# Mutations in a minibinder designed against a FAS1 domain-containing protein

The target was a FAS1 domain-containing protein from Rotaria sordida, and the sequence used may represent a single domain. The site lay near its C-terminal end and comprised a helix, a neighbouring strand and the adjoining loops.

Target sequence: MLTTLDLHHNQIGAAGTQHLADVLRNNATLTTLSLSNNSIGDAGAQHLAAALRNNTTLTTLNVQSNQIRDAGTEHLADVLRNNKTLTILNLSNNLITDTGAQHLADALRNNTTLTTLTLSNNSIEDAGAQYLADALRNNSVILILRSYLHIHLL

Starting sequence of the 93-residue minibinder: MSESILRALGVSKDDLVFYKEYENGAIVRIFKTEDGIVIIVESEEILAILRIPREELEDKLRNISEYAIIFKTNFGLPDSVEEELREALEKLL

Modelled complex:
């Protein structure tokens, strides 16, 4: 029984992601999906979000390094508002700005099931980090961000 | 650490109750306020933040292994970090 699907580094774009979303809608055994290092983009994020709206088995989604911008992030944030199964979402190394961070923060305020949100290596500045930190007042999500201390900018 | 992030989390430097720097340079800080606990783990590249409301502390302490695994994996911390976190948090109950 397949519970983990790792499609790391496979040049998957929006169309390939649509196929995977179709599989995800009809699959009741998959708990972990990694699509890291592909080319999913905002359209791919939208396809995944639509599939996850009603999926009750996936707990871990890794879409690290997929050129997802704020629009794609908003689609995934909409999932967090209503999905009660996803616990780990990795969005690191994408193209998310403070606007995308705000969408995620707004969704986190009402989410009680996510345990880890990874957002390192994006374009999130102080304002975006503050939105996310403020959203943590009402939940216990581990939030992973870029370090601010300038210790290692060289 | 940015003071604006500490302010957004509702903690100040005076709330710090645990500090440890590991050999690889990663730092674990735990802050306690009237509202709960904030754990911040930081390395050269990334920062992790976990807030535990006061009313959830006992519950989350029973699951500390899950948090410890995430911190160990992302920050290269030793296996001892789980017990160190457990001991520090038990003192705050």

All structures and binding effects described here were predicted by computation, not measured in a laboratory.

In the starting model, the binder's fourth strand and the loop before it formed backbone hydrogen bonds with target Leu143, Leu145 and Ser147. The binder's first helix lay against target Ala129, Gln130 and Ala133, and its second helix covered target Ile142 and Ile144. Each mutant was made from, and compared with, the current lead, initially this starting design.

1. The mutant combining isoleucine 46 to phenylalanine, leucine 47 to isoleucine and alanine 48 to tyrosine was predicted to be a severely compromised binder and was discarded. In the lead, binder Ile46 rested against target Ile144, binder Leu47 paired its backbone with target Leu145, and binder Ala48 only grazed the target strand. The mutant could not be placed reliably on the target. The new aromatic rings may have obstructed strand pairing, but no individual mutation could be blamed.

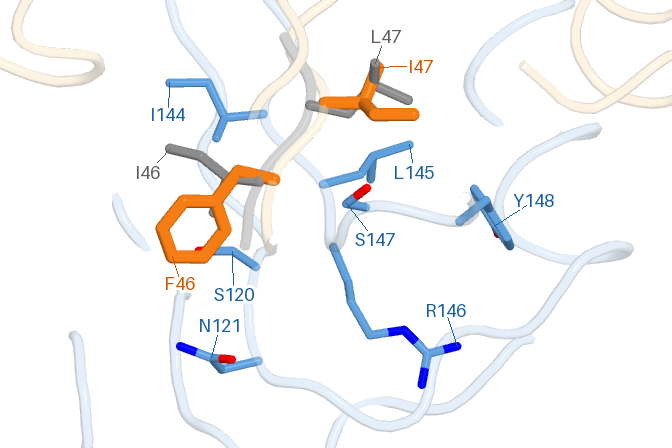
Isoleucine 46 to phenylalanine and leucine 47 to isoleucine, overlaid on the earlier pose, with old side chains gray, new ones orange and target residues, including Ile144, Leu145 and Ser147, blue. Dashes in these pictures mark polar contacts in a single prediction; the description keeps to bonds found in a majority of the models.

2. With methionine 1 to phenylalanine, isoleucine 46 to leucine and alanine 48 to proline, the modelled hold on the target was far looser than that of the current lead, which was retained. Binder Phe1 reached target Ile151 and Leu153, and binder Leu46 still met target Ile144. However, binder Ile49, Phe71 and Asn74 lost their packing along the target strand. Proline lacks a backbone amide hydrogen and suits strands poorly, so it plausibly distorted this edge, although its effect was not isolated.

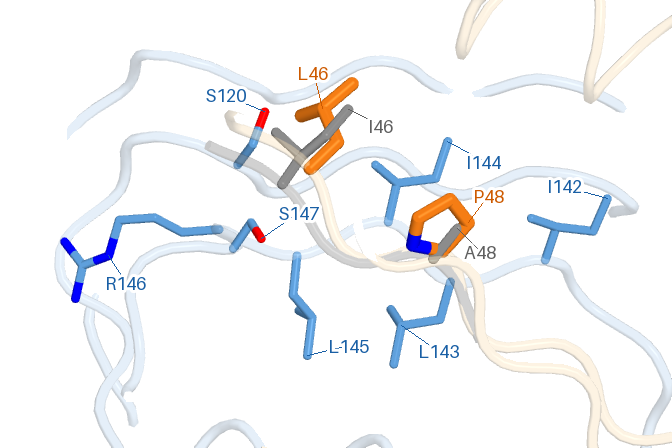
Isoleucine 46 to leucine and alanine 48 to proline, beside target Ile142 through Ser147.

3. Leucine 50 to phenylalanine gave much weaker predicted binding than the current lead and was dropped. Binder Leu50 had fitted against target Ser140 and Ile142, whereas the mutant yielded no dependable bound arrangement. Because the binder's second helix also converged on target Ile142, there was probably too little room for a rigid aromatic ring.

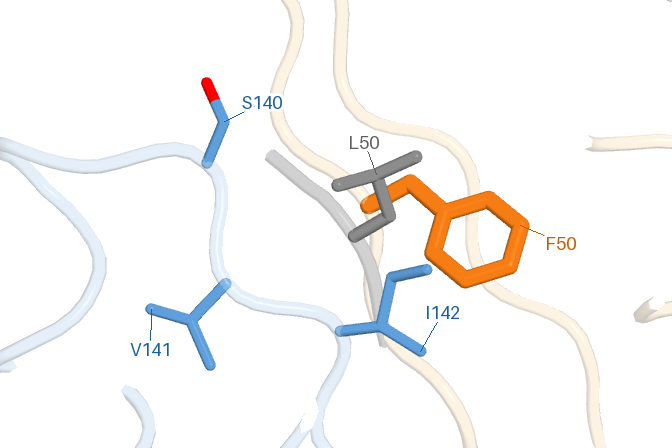
Leucine 50 to phenylalanine, with target Ser140, Val141 and Ile142.

4. The mutant carrying serine 43 to methionine, glutamate 44 to alanine and lysine 60 to histidine behaved in the prediction as a compromised binder and was set aside. Binder positions 43 and 44 had little target contact before or after, while binder His60 gained a hydrogen bond to target Ser140. Binder Ile46 and Ile49, however, lost their packing against target Ile144 and Leu143, respectively. These losses may have outweighed the new polar contact.

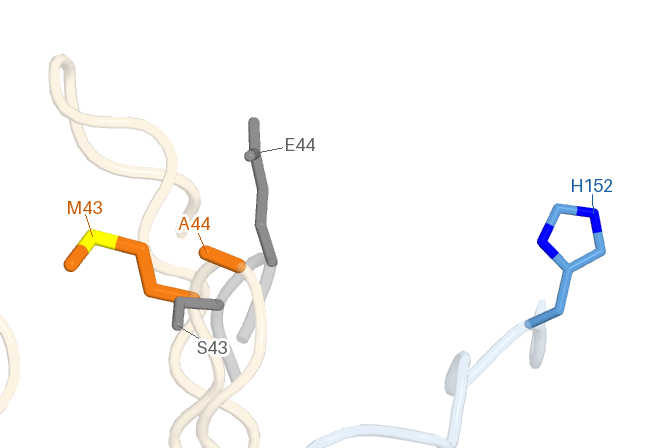
Serine 43 to methionine and glutamate 44 to alanine, with target His152.

5. Judged against the current lead, the alanine 48 to valine mutant had a far looser predicted hold and was rejected. Binder Ala48 had only brushed target Ile142, Leu143 and Ile144, yet valine alone left the complex without a well-defined structure. This suggested a space too tight for a branched side chain, consistent with the tyrosine and proline results in mutants 1 and 2. A residue with little contact may matter because it is small.

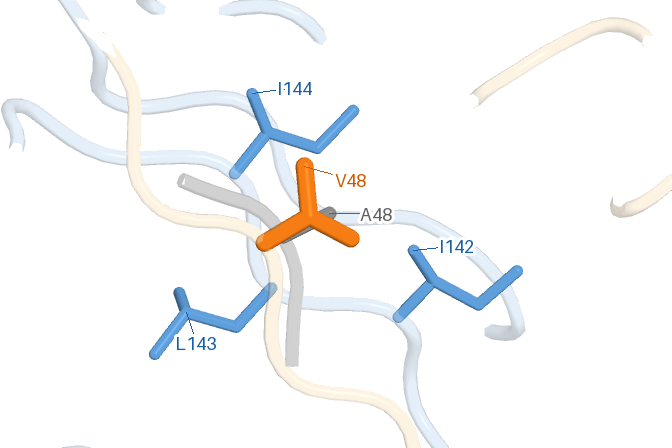
Alanine 48 to valine, with target Ile142, Leu143 and Ile144.

6. Alanine 8 to lysine was computed to be about equivalent to the current lead, which stayed in place. Binder Ala8 had touched target Ala133 and hydrogen-bonded through its backbone to target Arg137; the lysine instead lay against target Gln130. Binder Ser4 lost its packing against that glutamine, while binder Leu47 gained contact with target Ser147. The exchanges appeared to cancel.

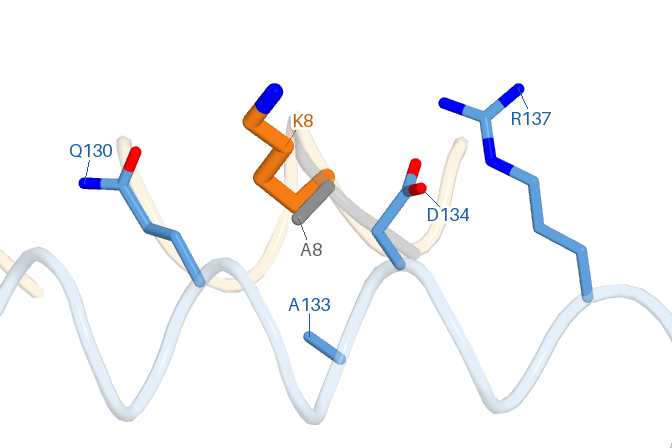
Alanine 8 to lysine, with target Gln130, Ala133, Asp134 and Arg137.

7. The alanine 8 to arginine mutant was modelled as a binder roughly equal to the current lead and was not adopted. The arginine kept the backbone bond to target Arg137, hydrogen-bonded to target Gln130 and formed a salt bridge with target Asp134. Other contacts appeared too, although binder Ile49 lost its packing against target Leu143. Exposed polar pairs must compete with water, which may explain why they brought no net gain.

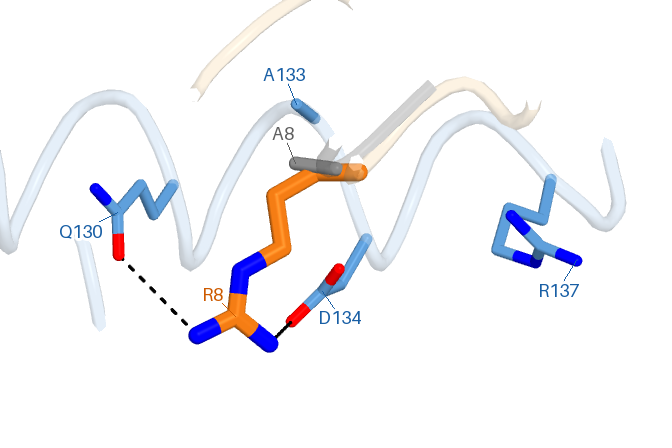
Alanine 8 to arginine, with target Gln130, Ala133, Asp134 and Arg137.

8. With alanine 8 to lysine, leucine 47 to isoleucine and isoleucine 70 to valine, the predicted hold was firmer than the current lead's, and all three mutations were carried forward. Binder Ile47 kept the backbone pairing with target Leu145 and added packing against target Leu145 and Ser147. Binder Val70 preserved the contact with target Ile142, and binder Lys8 met target Gln130 while retaining the backbone bond to target Arg137. Isoleucine's β-branched shape favors strands and may have helped. Lysine alone had been neutral, but the contributions within this combination could not be separated.

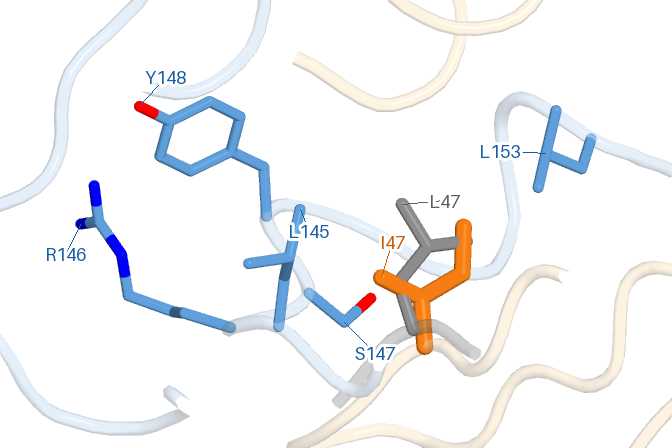
Leucine 47 to isoleucine, with target Leu145, Arg146, Ser147, Tyr148 and Leu153.

9. Arginine 51 to tyrosine gave stronger computed binding than the current lead and was kept. Like the arginine, binder Tyr51 lay against target Leu136 and Arg137 and made a backbone hydrogen bond to target Ser140. A neutral ring probably suited this patch by covering the leucine without placing a positive charge beside the target's arginine. Elsewhere, binder Leu9 gained a backbone bond to target Arg137, and binder Arg29 and Phe31 reached target Ile151 and Leu154, respectively.

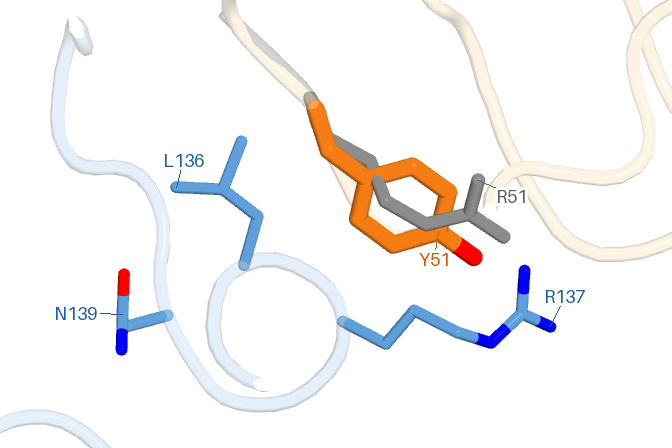
Arginine 51 to tyrosine, with target Leu136, Arg137 and Asn139.

10. The serine 43 to asparagine mutant was predicted to bind about as well as the current lead, which was left unchanged. Binder Ser43 had made a backbone hydrogen bond to target Ser147, which the asparagine scarcely contacted. New packing elsewhere, including binder Met1 against target Leu145 and binder Lys8 against target Ala133, may have offset that loss.

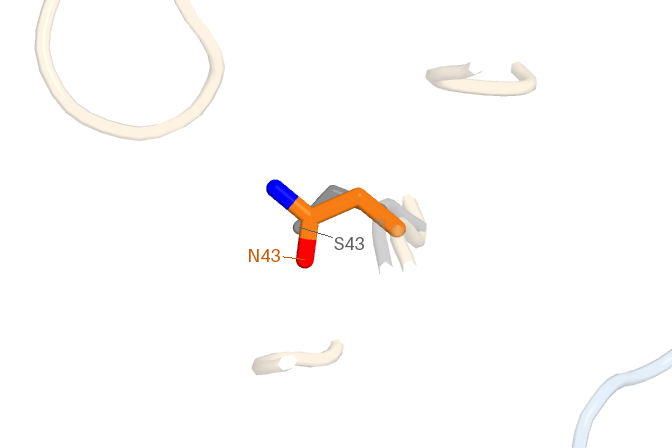
Serine 43 to asparagine, with no target residue near enough to be drawn.

11. Aspartate 35 to glutamate left the modelled hold neither firmer nor looser than the current lead's and was not retained. Both acids formed a salt bridge with target Arg137, suggesting that this binder loop could accommodate either length. Packing against target Ile151 and Leu154 was lost without evident cost.

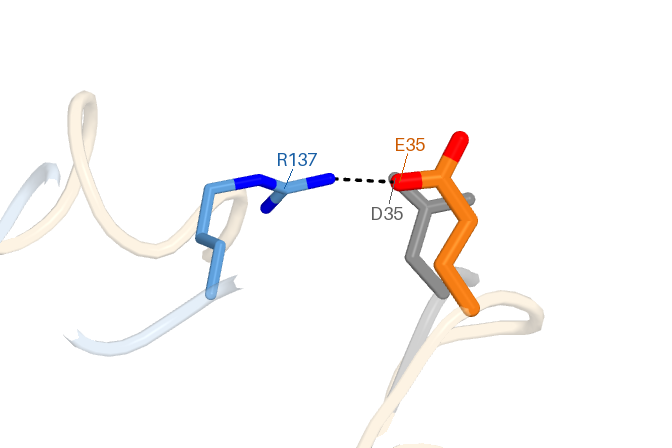
Aspartate 35 to glutamate, with target Arg137.

12. Isoleucine 47 to phenylalanine gave weaker predicted binding than the current lead and was discarded. The phenylalanine kept the backbone bond and packing with target Leu145 but exchanged target Ser147 and Ile151 for Arg146 and Tyr148. Despite gains that included a salt bridge from binder Lys8 to target Asp126, the binder's first helix lost packing against target Ala129 and Gln130. The ring, larger than leucine or isoleucine, may have altered how that helix sat.

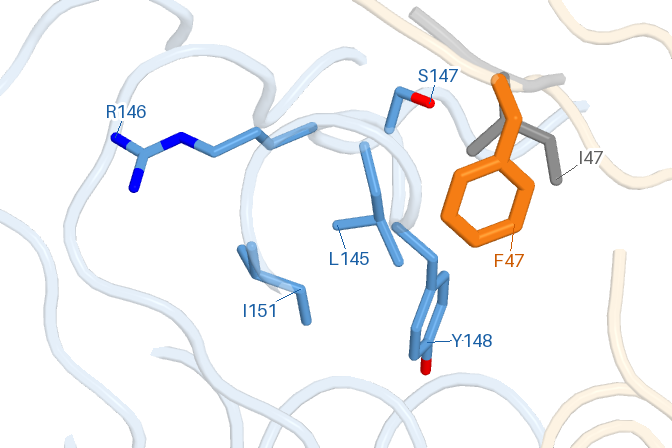
Isoleucine 47 to phenylalanine, with target Leu145, Arg146, Ser147, Tyr148 and Ile151.

13. The phenylalanine 31 to histidine mutant was predicted to be an improved binder and became the current lead. Binder Phe31 had touched target Leu154, whereas the histidine made no persistent target contact. Binder Met1 moved from target Tyr148 to Ile124 and Leu145, and binder Ile5 gained target Leu132, although contacts with target Arg137 and Ile151 were lost elsewhere. The benefit was therefore probably indirect, arising from better seating of the binder's N-terminus on a hydrophobic patch.

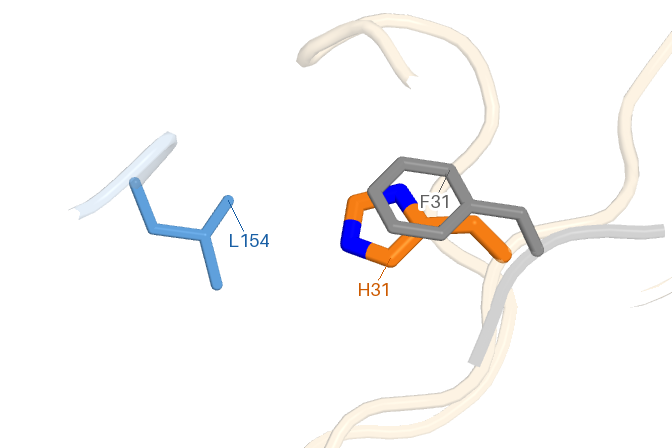
Phenylalanine 31 to histidine, with target Leu154.

14. Against the current lead, the glutamate 3 to aspartate mutant showed an essentially unchanged computed hold and was not taken forward. Binder Glu3 had no lasting contact with the target, while the aspartate hydrogen-bonded to target His152. A bond to this possibly mobile terminal loop appeared to be worth little.

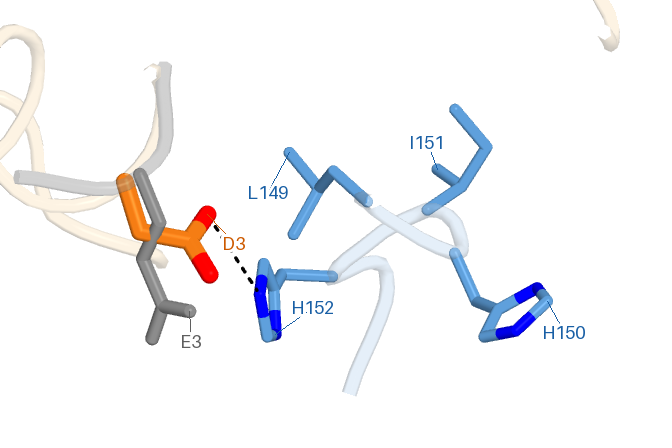
Glutamate 3 to aspartate, with target Leu149, His150, Ile151 and His152.

15. Leucine 50 to aspartate weakened predicted binding relative to the current lead and was rejected. Where the leucine had rested against target Ser140 and Ile142, the aspartate hydrogen-bonded to target Ser140 and the backbone of target Val141 while still touching the isoleucine. The binder shifted, its Met1 leaving target Ile124 and Leu145 and its Ser4 losing a bond to target Asp126. Partly burying a charge probably cost more than the new bonds returned. Together with mutant 3, this pointed to a medium-sized aliphatic side chain here.

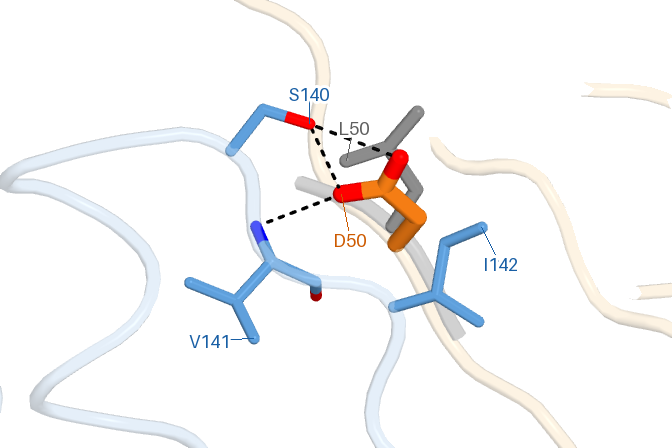
Leucine 50 to aspartate, with target Ser140, Val141 and Ile142.

16. The methionine 1 to phenylalanine mutant was modelled as a poorer binder than the current lead and was dropped. The ring kept methionine's contacts with target Ile124 and Leu145 and added target Ala129 and Leu132, so the contacts did not explain the result. Flexible methionine may have fitted this patch with less strain.

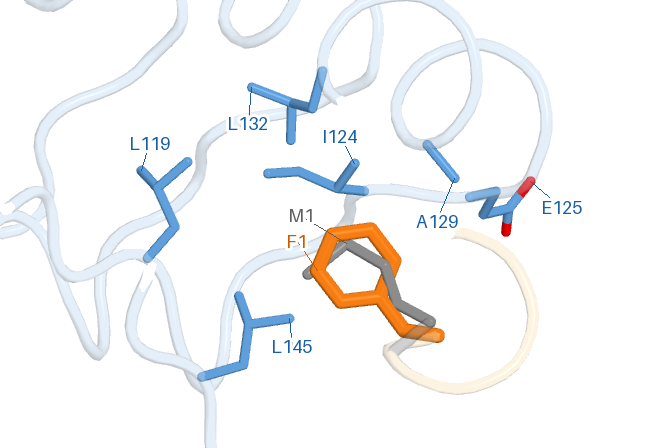
Methionine 1 to phenylalanine, with target Leu119, Ile124, Ala129, Leu132 and Leu145.

The best design overall was mutant 13, which was predicted to bind far better than the starting design. It carried alanine 8 to lysine, phenylalanine 31 to histidine, leucine 47 to isoleucine, arginine 51 to tyrosine and isoleucine 70 to valine, and its interface was modelled with confidence.

Final sequence: MSESILRKLGVSKDDLVFYKEYENGAIVRIHKTEDGIVIIVESEEIIAILYIPREELEDKLRNISEYAIVFKTNFGLPDSVEEELREALEKLL

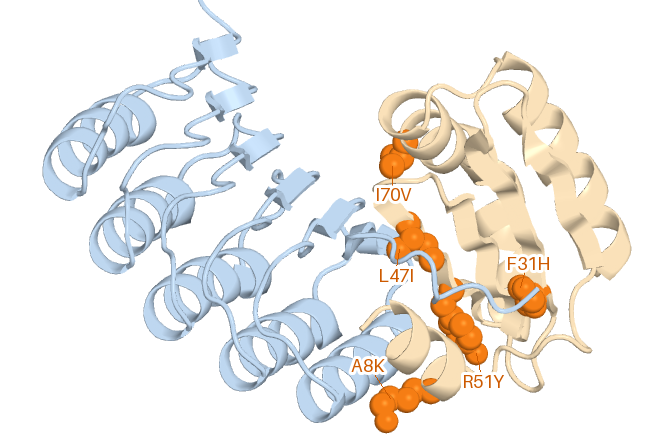
The final complex, with the target pale blue, the binder pale orange and side chains that differ from the start as orange spheres.

Overall, the predictions favored a binder that paired its backbone with target Leu143, Leu145 and Ser147 and carried closely fitting aliphatic side chains along that edge. These were binder Ile46, Ile47 and Ile49, with a small alanine at position 48 and leucine at position 50. A neutral aromatic side chain was preferred to arginine at binder position 51, beside target Leu136 and Arg137. On one side of the strand, binder Tyr67, Val70 and Phe71 covered target Ile142. On the other, flexible binder Met1 met target Ile124 and Leu145, while hydrophobic binder Ile5 and Leu9 lay along the target helix. Histidine was favored over phenylalanine at binder position 31, apparently indirectly, and binder positions 3, 8, 35 and 43 tolerated the single polar substitutions tried.

The predictions disfavored enlarging binder position 48, placing phenylalanine at positions 1, 47 or 50, and introducing a negative charge at position 50. Added hydrogen bonds and salt bridges did not by themselves improve predicted binding, which appeared to depend more on preserving the fit along the paired strand and the target helix.